Mutating an antibody Fv against a YafQ family toxin

The target is a type II toxin-antitoxin system YafQ family toxin from Weissella: MYEIKFSKRFLKDIDNLQFDFNLSQQEIRMAKNEIFDAVDMLAENGTLPAEYFDHELKERPWVGFNEFHVFSDLLVVYFRIDAKQRIRMVRIRNHSNLRQGEE

The starting Fv, with VH and VL each numbered sequentially: VH: EVQLVQSGAEVKKPGDSLKISCKGSGYTFIAFSIGWVRQKPGKGLEWMGIIDSRTGEIRYSPSSLGQVSISVDKSISTAYLQWSSLKASDTAMYYCARSLWFWDGGRLRLQIVYWGQGTLVTVSS VL: QSVLTQPPSVSAAPGQKVTISCSGSNSNIGSNDVSWYQQLPETAPKLLIYENSKRQSGIPDRFSGSKSGTSATLGITGLQTGDEADYYCGTVDDSIEAYVFGTGTKVTVL

A model of the two together, with the target as the first chain:
Amino acid sequence: MYEIKFSKRFLKDIDNLQFDFNLSQQEIRMAKNEIFDAVDMLAENGTLPAEYFDHELKERPWVGFNEFHVFSDLLVVYFRIDAKQRIRMVRIRNHSNLRQGEE
Amino acid sequence: EVQLVQSGAEVKKPGDSLKISCKGSGYTFIAFSIGWVRQKPGKGLEWMGIIDSRTGEIRYSPSSLGQVSISVDKSISTAYLQWSSLKASDTAMYYCARSLWFWDGGRLRLQIVYWGQGTLVTVSS
Amino acid sequence: QSVLTQPPSVSAAPGQKVTISCSGSNSNIGSNDVSWYQQLPETAPKLLIYENSKRQSGIPDRFSGSKSGTSATLGITGLQTGDEADYYCGTVDDSIEAYVFGTGTKVTVL
């Protein structure tokens, strides 16, 4: 079982789903449920089912990070330290802004 | 328990209209797409198209475009495949499948993971 | 017509290995990840392999997948009578911007 850490930025991205993805209030609730269901599967199994398109990112600024999909354009960026069985949830982005504004 | 439950078998005549359904349960319906796959008797699998359950955006295969209609009612977690006028050549097993598709850098990404049980459509005079 | 070609059938005795090829082009297998599906008699297809070589949850490790150039391969070791099924490869084809399946391969256990 993996220990999950949530960054402050990830939690803020959760709060901003309405604006970042143009979702209704019902769709926001559904998206949050799906995101955290996926996080629970990562915690329990360290892996996700195929439909999440979970894969390692190969380009700056995310080299070495992973992402998975919830909606067609909702990307959850996370970082894994398998030796410590730890996963850090980092950002929620879309394909157009995935690499923007990162330090 | 992820389930895709399709409507029952249909026996129709050429020229009939038909709408078959695929109801998703056990997951957040709008988070994934529903694809449709046809299998004619004794033949292989043929991808027909896919619909985004949240937005209603559709992609058809070249052979299905203009031949069938794909739609969704997200309020009841149900996708549909519809013909206005069936032909005998439409006799087939029709599967819905939970999928995800999107554009990444101008390239189509698509993955099919869970399948419904199938709806047999028989069209004969 | 399908753009992904598979042998119509393969056969082997129980316990042996079979391989199933899937031949495509640069616009499909050469550029996109390949999945494999098992269709047991009178059942819906089931995902076996995705992203060329990853096994779906619950699929035993005697099923394996690989891809090289414009071809993909499914391997089944320790063949069992329960493996008698039709097997399909599938991927996106960039030239038509659609999903395509292979022609299908029937596996027979002798």

Every structure and binding verdict here comes from computed prediction, and none from measurement.

1. VH W103, in CDR-H3, only grazes target H95. Can you say whether W103E raises predicted binding? Result: It doesn't; it lowers it, and the starting design remains the reference. The mutant cannot be placed reliably on the target, so no contacts explain the loss. Perhaps the tryptophan supports its loop, or an added acid is unwelcome near this acidic surface.

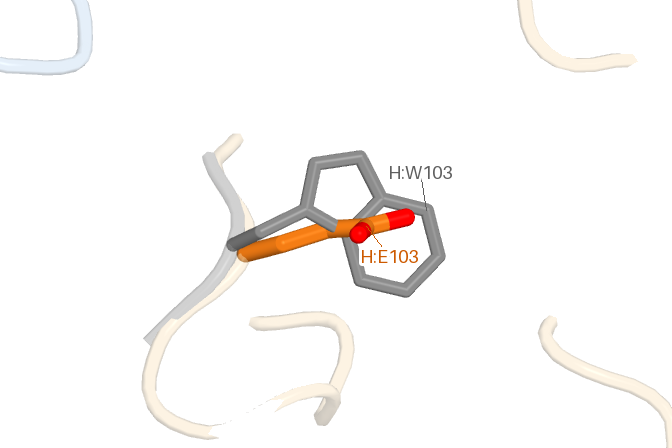
VH W103E, with no target residue close enough to draw; close-ups show the old side chain in gray, the new one in orange and target residues in blue. Only one of the repeated predictions is pictured each time, with dashes for its possible hydrogen bonds; the text counts only contacts that most of the models share.

2. VH Y114, at the end of CDR-H3, rests against target E51. Is this binder improved by Y114M? Result: It appears not; predicted binding is about the same, so we keep the reference. Methionine makes no consistent contact with the target, which suggests that the tyrosine's contact contributes little.

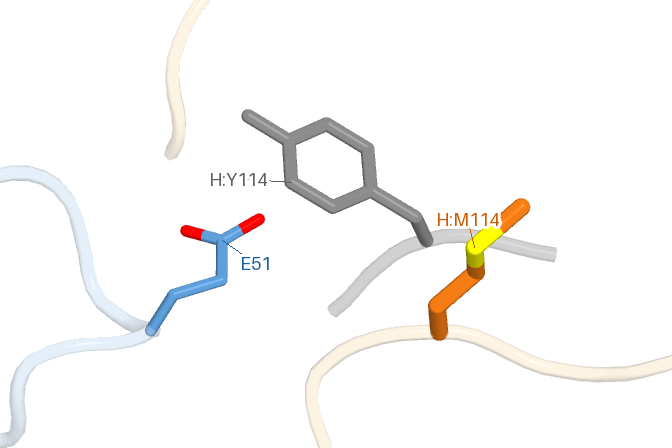
VH Y114M beside target E51.

3. VH Q111, in CDR-H3, lies against target A50 and F53 and hydrogen-bonds to the A50 backbone. Would swapping the reference for the Q111L mutant improve our hit? Result: No, it's a lateral change in the prediction, and glutamine stays. Leucine touches the same residues without the hydrogen bond, while VH R54 loses target L23. Nonpolar contact seems able to do most of this position's work.

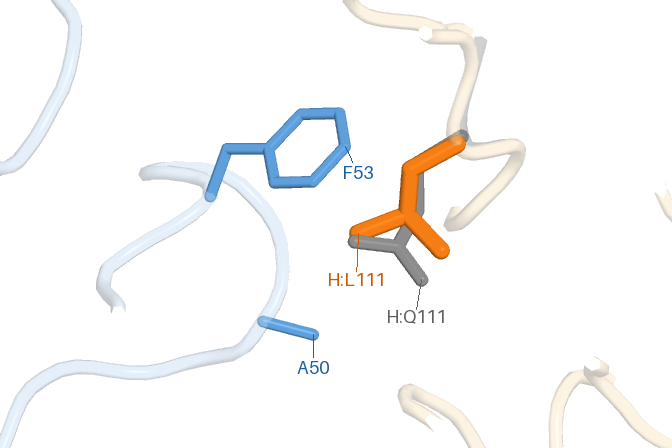
VH Q111L with target A50 and F53.

4. VH F102, in CDR-H3, sits against target F53, H69, S72 and H95. Is the F102M mutant predicted to bind more tightly than the reference? Result: No, far less tightly, and we discard it. No dependable bound structure emerges. Methionine is hydrophobic too, but flexible, so this cluster of target rings probably needs the flat, rigid face of phenylalanine.

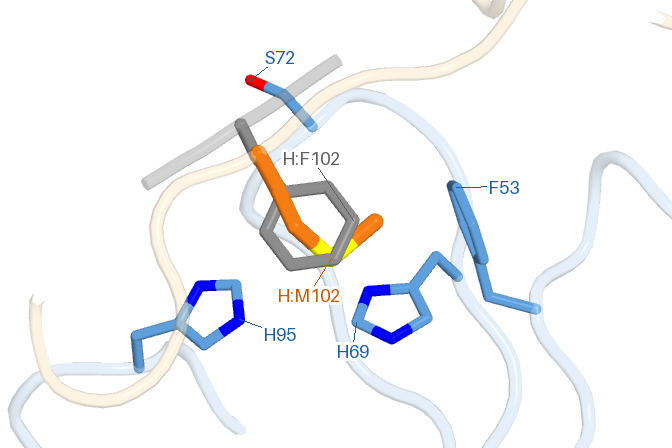
VH F102M among target F53, H69, S72 and H95.

5. VH T28, in CDR-H1, touches M30 and hydrogen-bonds to E34 on a target helix. Is T28R an upgrade over the reference for binding? Result: Yes, it's a predicted upgrade, and this mutant becomes the reference. Arginine lies along target M30 and N33 and forms salt bridges with E34 and D37. Its reach and positive charge plausibly suit this acidic helix face, outweighing the contacts lost between VH I30 and target E27 and between VH L100 and target H69.

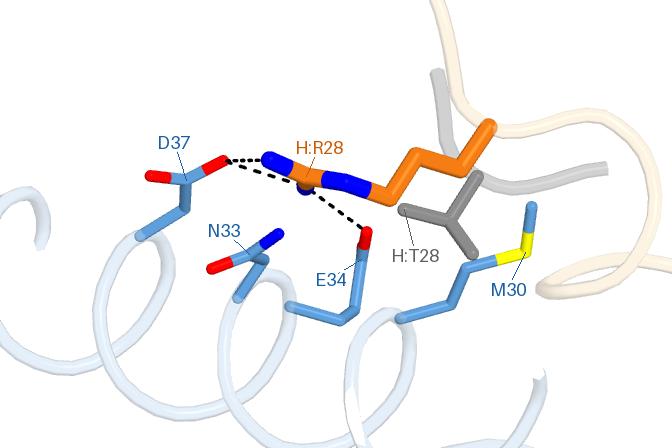
VH T28R with target M30, N33, E34 and D37.

6. VH R28 now touches target M30 and N33 and pairs with E34 and D37. Does R28D raise predicted binding? Result: It doesn't; it lowers it, so arginine stays. The salt bridges vanish and aspartate puts a negative charge near target E34. VH I30 regains target E27, but that apparently cannot make up for trading attraction for repulsion.

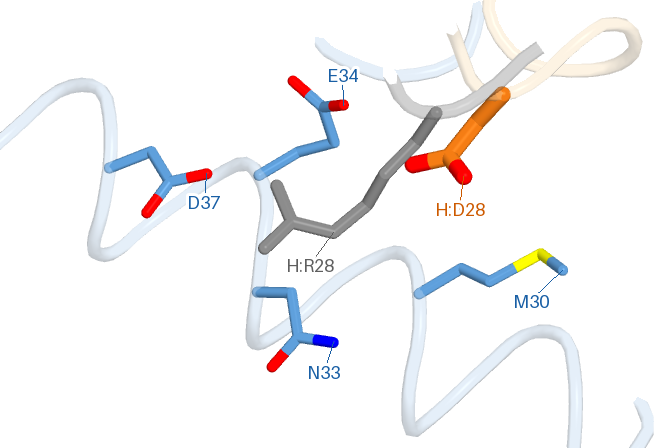
VH R28D with target M30, N33, E34 and D37.

7. VH V113, in CDR-H3, contacts target A50 and E51. Is the binder improved by V113Y? Result: It appears not; predicted binding worsens, and we keep valine. Tyrosine holds both contacts and adds a hydrogen bond to the A50 backbone. Elsewhere some contacts form, but VH A31, F32 and L100 lose target E34, Y52 and E51, respectively. The larger ring may nudge the binder out of its preferred seat.

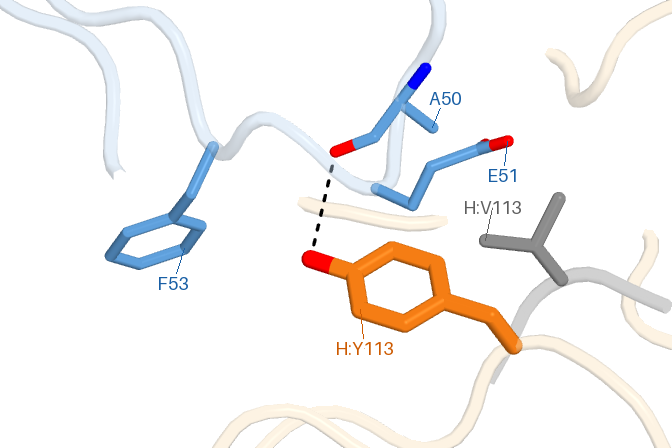
VH V113Y with target A50, E51 and F53.

8. VL Q56, in CDR-L2, just brushes target A50. Would trading the reference for the Q56L mutant improve our hit? Result: No, the prediction is a setback, and the reference stands. Leucine is equally marginal against A50, so the local contacts do not explain the result. Farther away, VH A31, F32 and L100 lose the same partners as in the previous mutant, while L100 regains target H69.

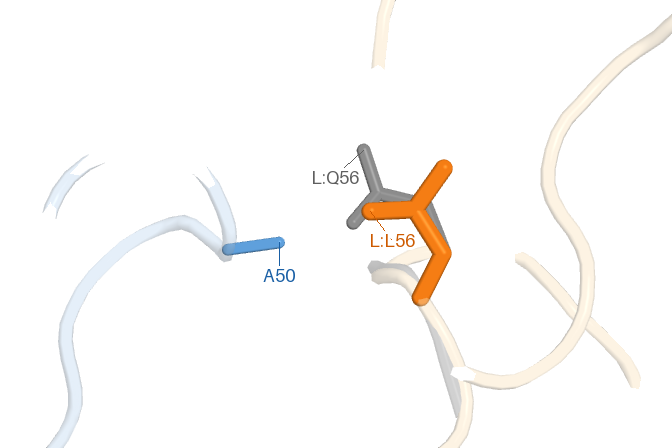
VL Q56L near target A50.

9. VH A31, in CDR-H1, touches target E34 and F71. Is the A31I mutant expected to bind more tightly than the reference? Result: Yes, more tightly, and the reference now carries VH T28R/A31I. Isoleucine keeps both partners and reaches target V70, while VH I30 regains target E27 and VH L100 meets F71. The branched hydrocarbon probably fills nonpolar space that alanine leaves empty.

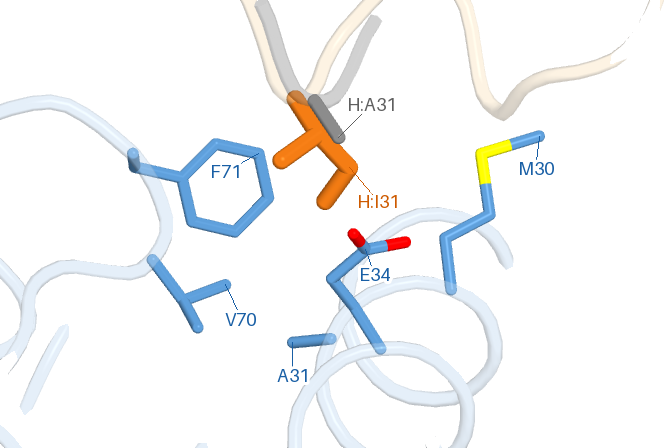
VH A31I with target M30, A31, E34, V70 and F71.

10. In this reference, VH Q111 still lies against target A50 and F53. Is Q111P an upgrade for binding? Result: No, it's a predicted downgrade, and we leave it behind. Proline retains only F53. VL E51 also meets target F53, but VH L100 loses it, and VH D104 comes near the like-charged target E67. Since leucine is tolerated here, proline's short reach or its constraint on the loop backbone is the likely trouble.

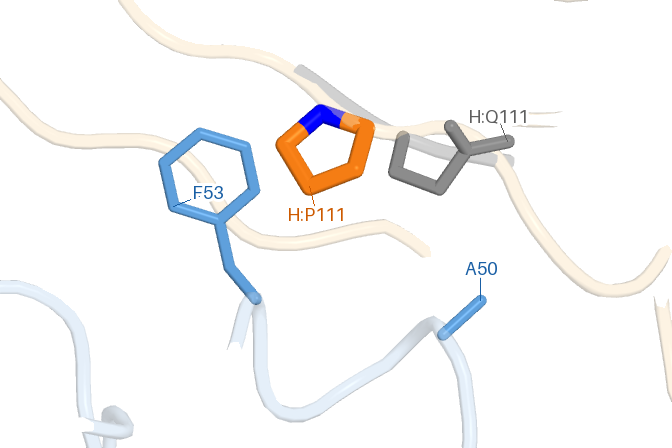
VH Q111P with target A50 and F53.

11. VH I31 sits against target E34, V70 and F71. Can you say whether I31F raises predicted binding? Result: It doesn't; it lowers it sharply, so isoleucine stays. Phenylalanine keeps those partners and adds target M30 and A31, but neighbouring VH I30 loses target F71. Touching more residues need not mean fitting better: the ring probably overfills the space.

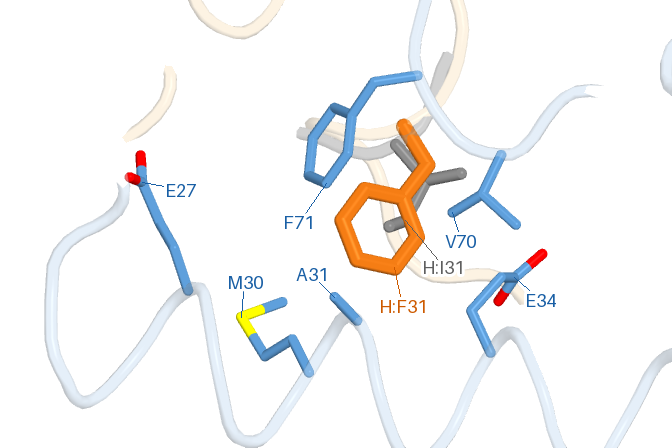
VH I31F with target E27, M30, A31, E34, V70 and F71.

12. With isoleucine at VH 31, VH R28 still touches target M30 and N33 and bridges to E34 and D37. Is this version of the binder improved by R28D? Result: It appears not; predicted binding worsens greatly, and the reference is unchanged. Aspartate keeps M30 but again brings like charge near E34. A new hydrogen bond from VL Y50 to the target L48 backbone does not rescue it. Losses in both backgrounds support the idea that charge matters here.

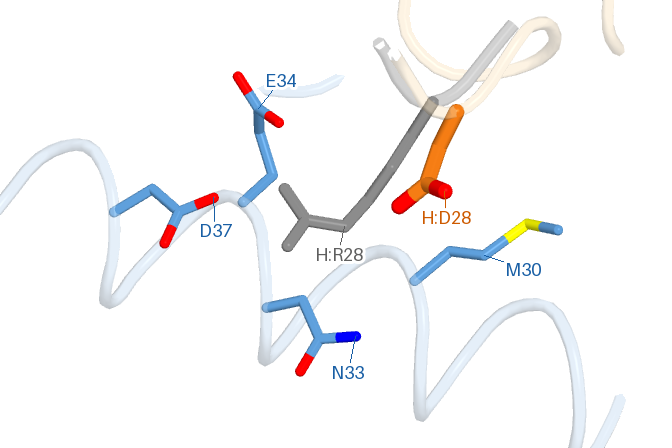
VH R28D alongside target M30, N33, E34 and D37.

13. VH L100, in CDR-H3, contacts target F53 and F71. Would replacing the reference with the L100A mutant improve our hit? Result: Yes, a predicted improvement, making VH T28R/A31I/L100A the reference. Alanine keeps F53, gives up F71 and touches target E51, while VH V113 loses target A50. The contacts alone do not account for the gain, though a smaller side chain may let the loop settle more comfortably.

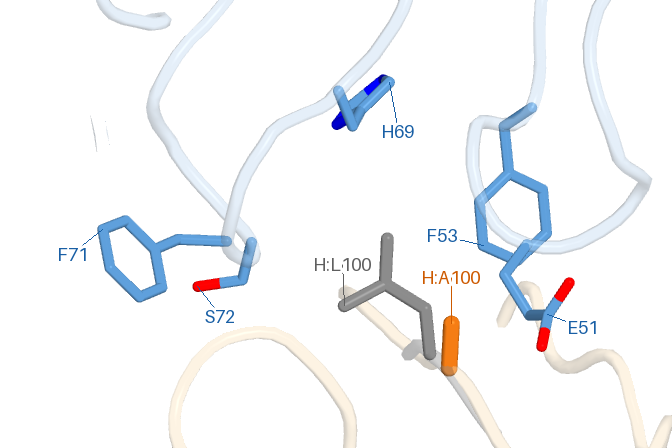
VH L100A with target E51, F53, H69, F71 and S72.

14. VH F32, in CDR-H1, rests against target E51 and Y52. Is the F32N mutant predicted to bind more tightly than the reference? Result: No, far less tightly, so we keep phenylalanine. Asparagine hardly reaches E51. VH R28 now hydrogen-bonds to target Y52 and loses M30, N33 and its D37 salt bridge, while VH Y27 picks up M30. The ring thus seems both to supply contact surface and to keep CDR-H1 in position.

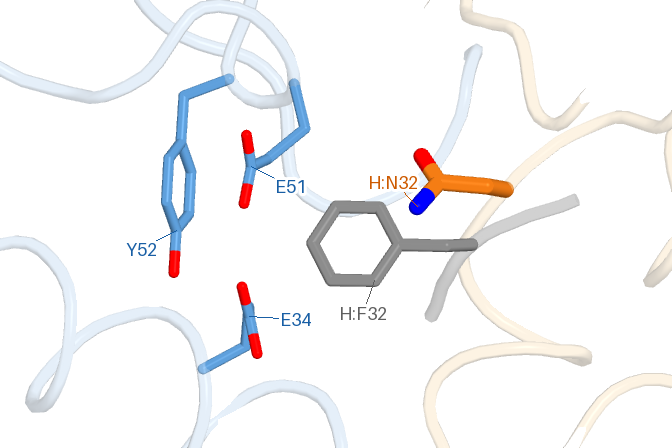
VH F32N with target E34, E51 and Y52.

15. VH A100 touches target E51 and F53. Is A100V an upgrade over the reference? Result: No, it's a downgrade in predicted binding, and alanine stays. Valine keeps only E51, and VH F32 loses target Y52, although VH V113 regains target A50 and VH Y114 hydrogen-bonds to E51. With alanine ahead of both leucine and valine, room at this position appears limited.

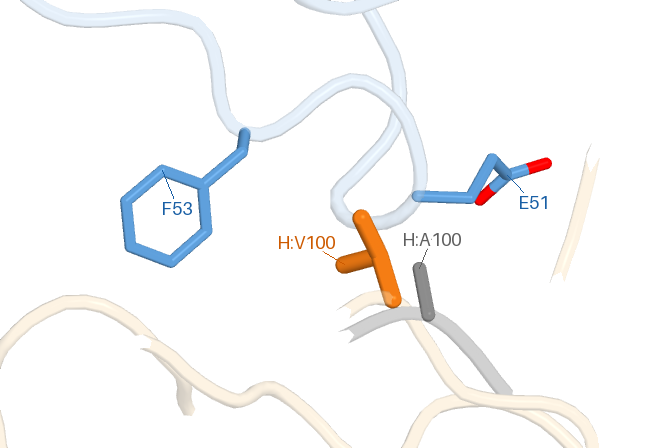
VH A100V with target E51 and F53.

16. VH V113 now contacts only target E51. Does V113K raise predicted binding? Result: It doesn't; it lowers it, and the reference holds. Lysine does form a salt bridge with E51, but VH R109 loses target F53. VH R98 already pairs with E51, so another positive charge may add little. As with tyrosine, a larger side chain seems to cost more than its new polar bond earns.

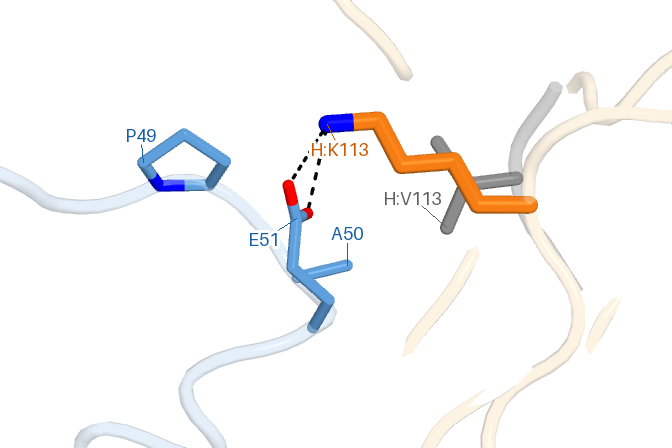
VH V113K with target P49, A50 and E51.

17. In the current reference, VH I31 touches target E34 and F71. Is the binder improved by I31H? Result: It appears not; predicted binding is far worse, and we retain isoleucine. Histidine keeps both partners, adds target M30, and hydrogen-bonds to E34 and the M30 backbone, while VH R28 loses M30. Polar histidine and nonpolar phenylalanine both fare badly, pointing to ring shape as the likely problem.

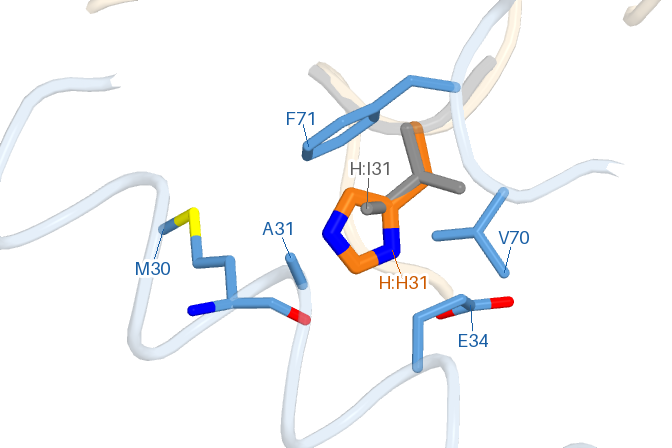
VH I31H with target M30, A31, E34, V70 and F71.

The best design overall is VH T28R/A31I/L100A with VL unchanged. It is predicted to bind far better than the starting design, with a confidently modelled interface.

Its sequence is: VH: EVQLVQSGAEVKKPGDSLKISCKGSGYRFIIFSIGWVRQKPGKGLEWMGIIDSRTGEIRYSPSSLGQVSISVDKSISTAYLQWSSLKASDTAMYYCARSAWFWDGGRLRLQIVYWGQGTLVTVSS VL: QSVLTQPPSVSAAPGQKVTISCSGSNSNIGSNDVSWYQQLPETAPKLLIYENSKRQSGIPDRFSGSKSGTSATLGITGLQTGDEADYYCGTVDDSIEAYVFGTGTKVTVL

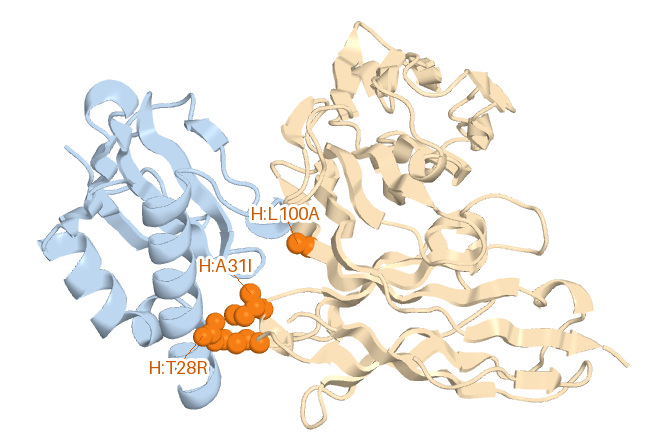
The final complex, with the target pale blue, the binder pale orange and the side chains that differ from the start as orange spheres.

So what does this target want from a binder? The predictions favor an interface carried mainly by CDR-H1 and CDR-H3. They favor a long, positive side chain at VH 28, where arginine reaches target E34 and D37, and a branched aliphatic one at VH 31, against E34 and F71. They favor keeping the aromatic rings of VH F32, against target E51 and Y52, and VH F102, against F53, H69 and S72. Alanine does best of the residues tried at VH 100, and compact valine at VH 113.

VH 111 accepts glutamine or leucine, and VH 114 tyrosine or methionine. VH W103 and VL Q56 are worth keeping despite their slight contact. VH I30, R54, K74, R98 and R109 and VL Y50 also meet the target in the final model, but their preferences are untested.

The predictions disfavor acids at VH 28 and 103, rings at VH 31, proline at VH 111, and extra bulk at VH 100 and 113. An added hydrogen bond or salt bridge appears to help only when the side chain that makes it also fits.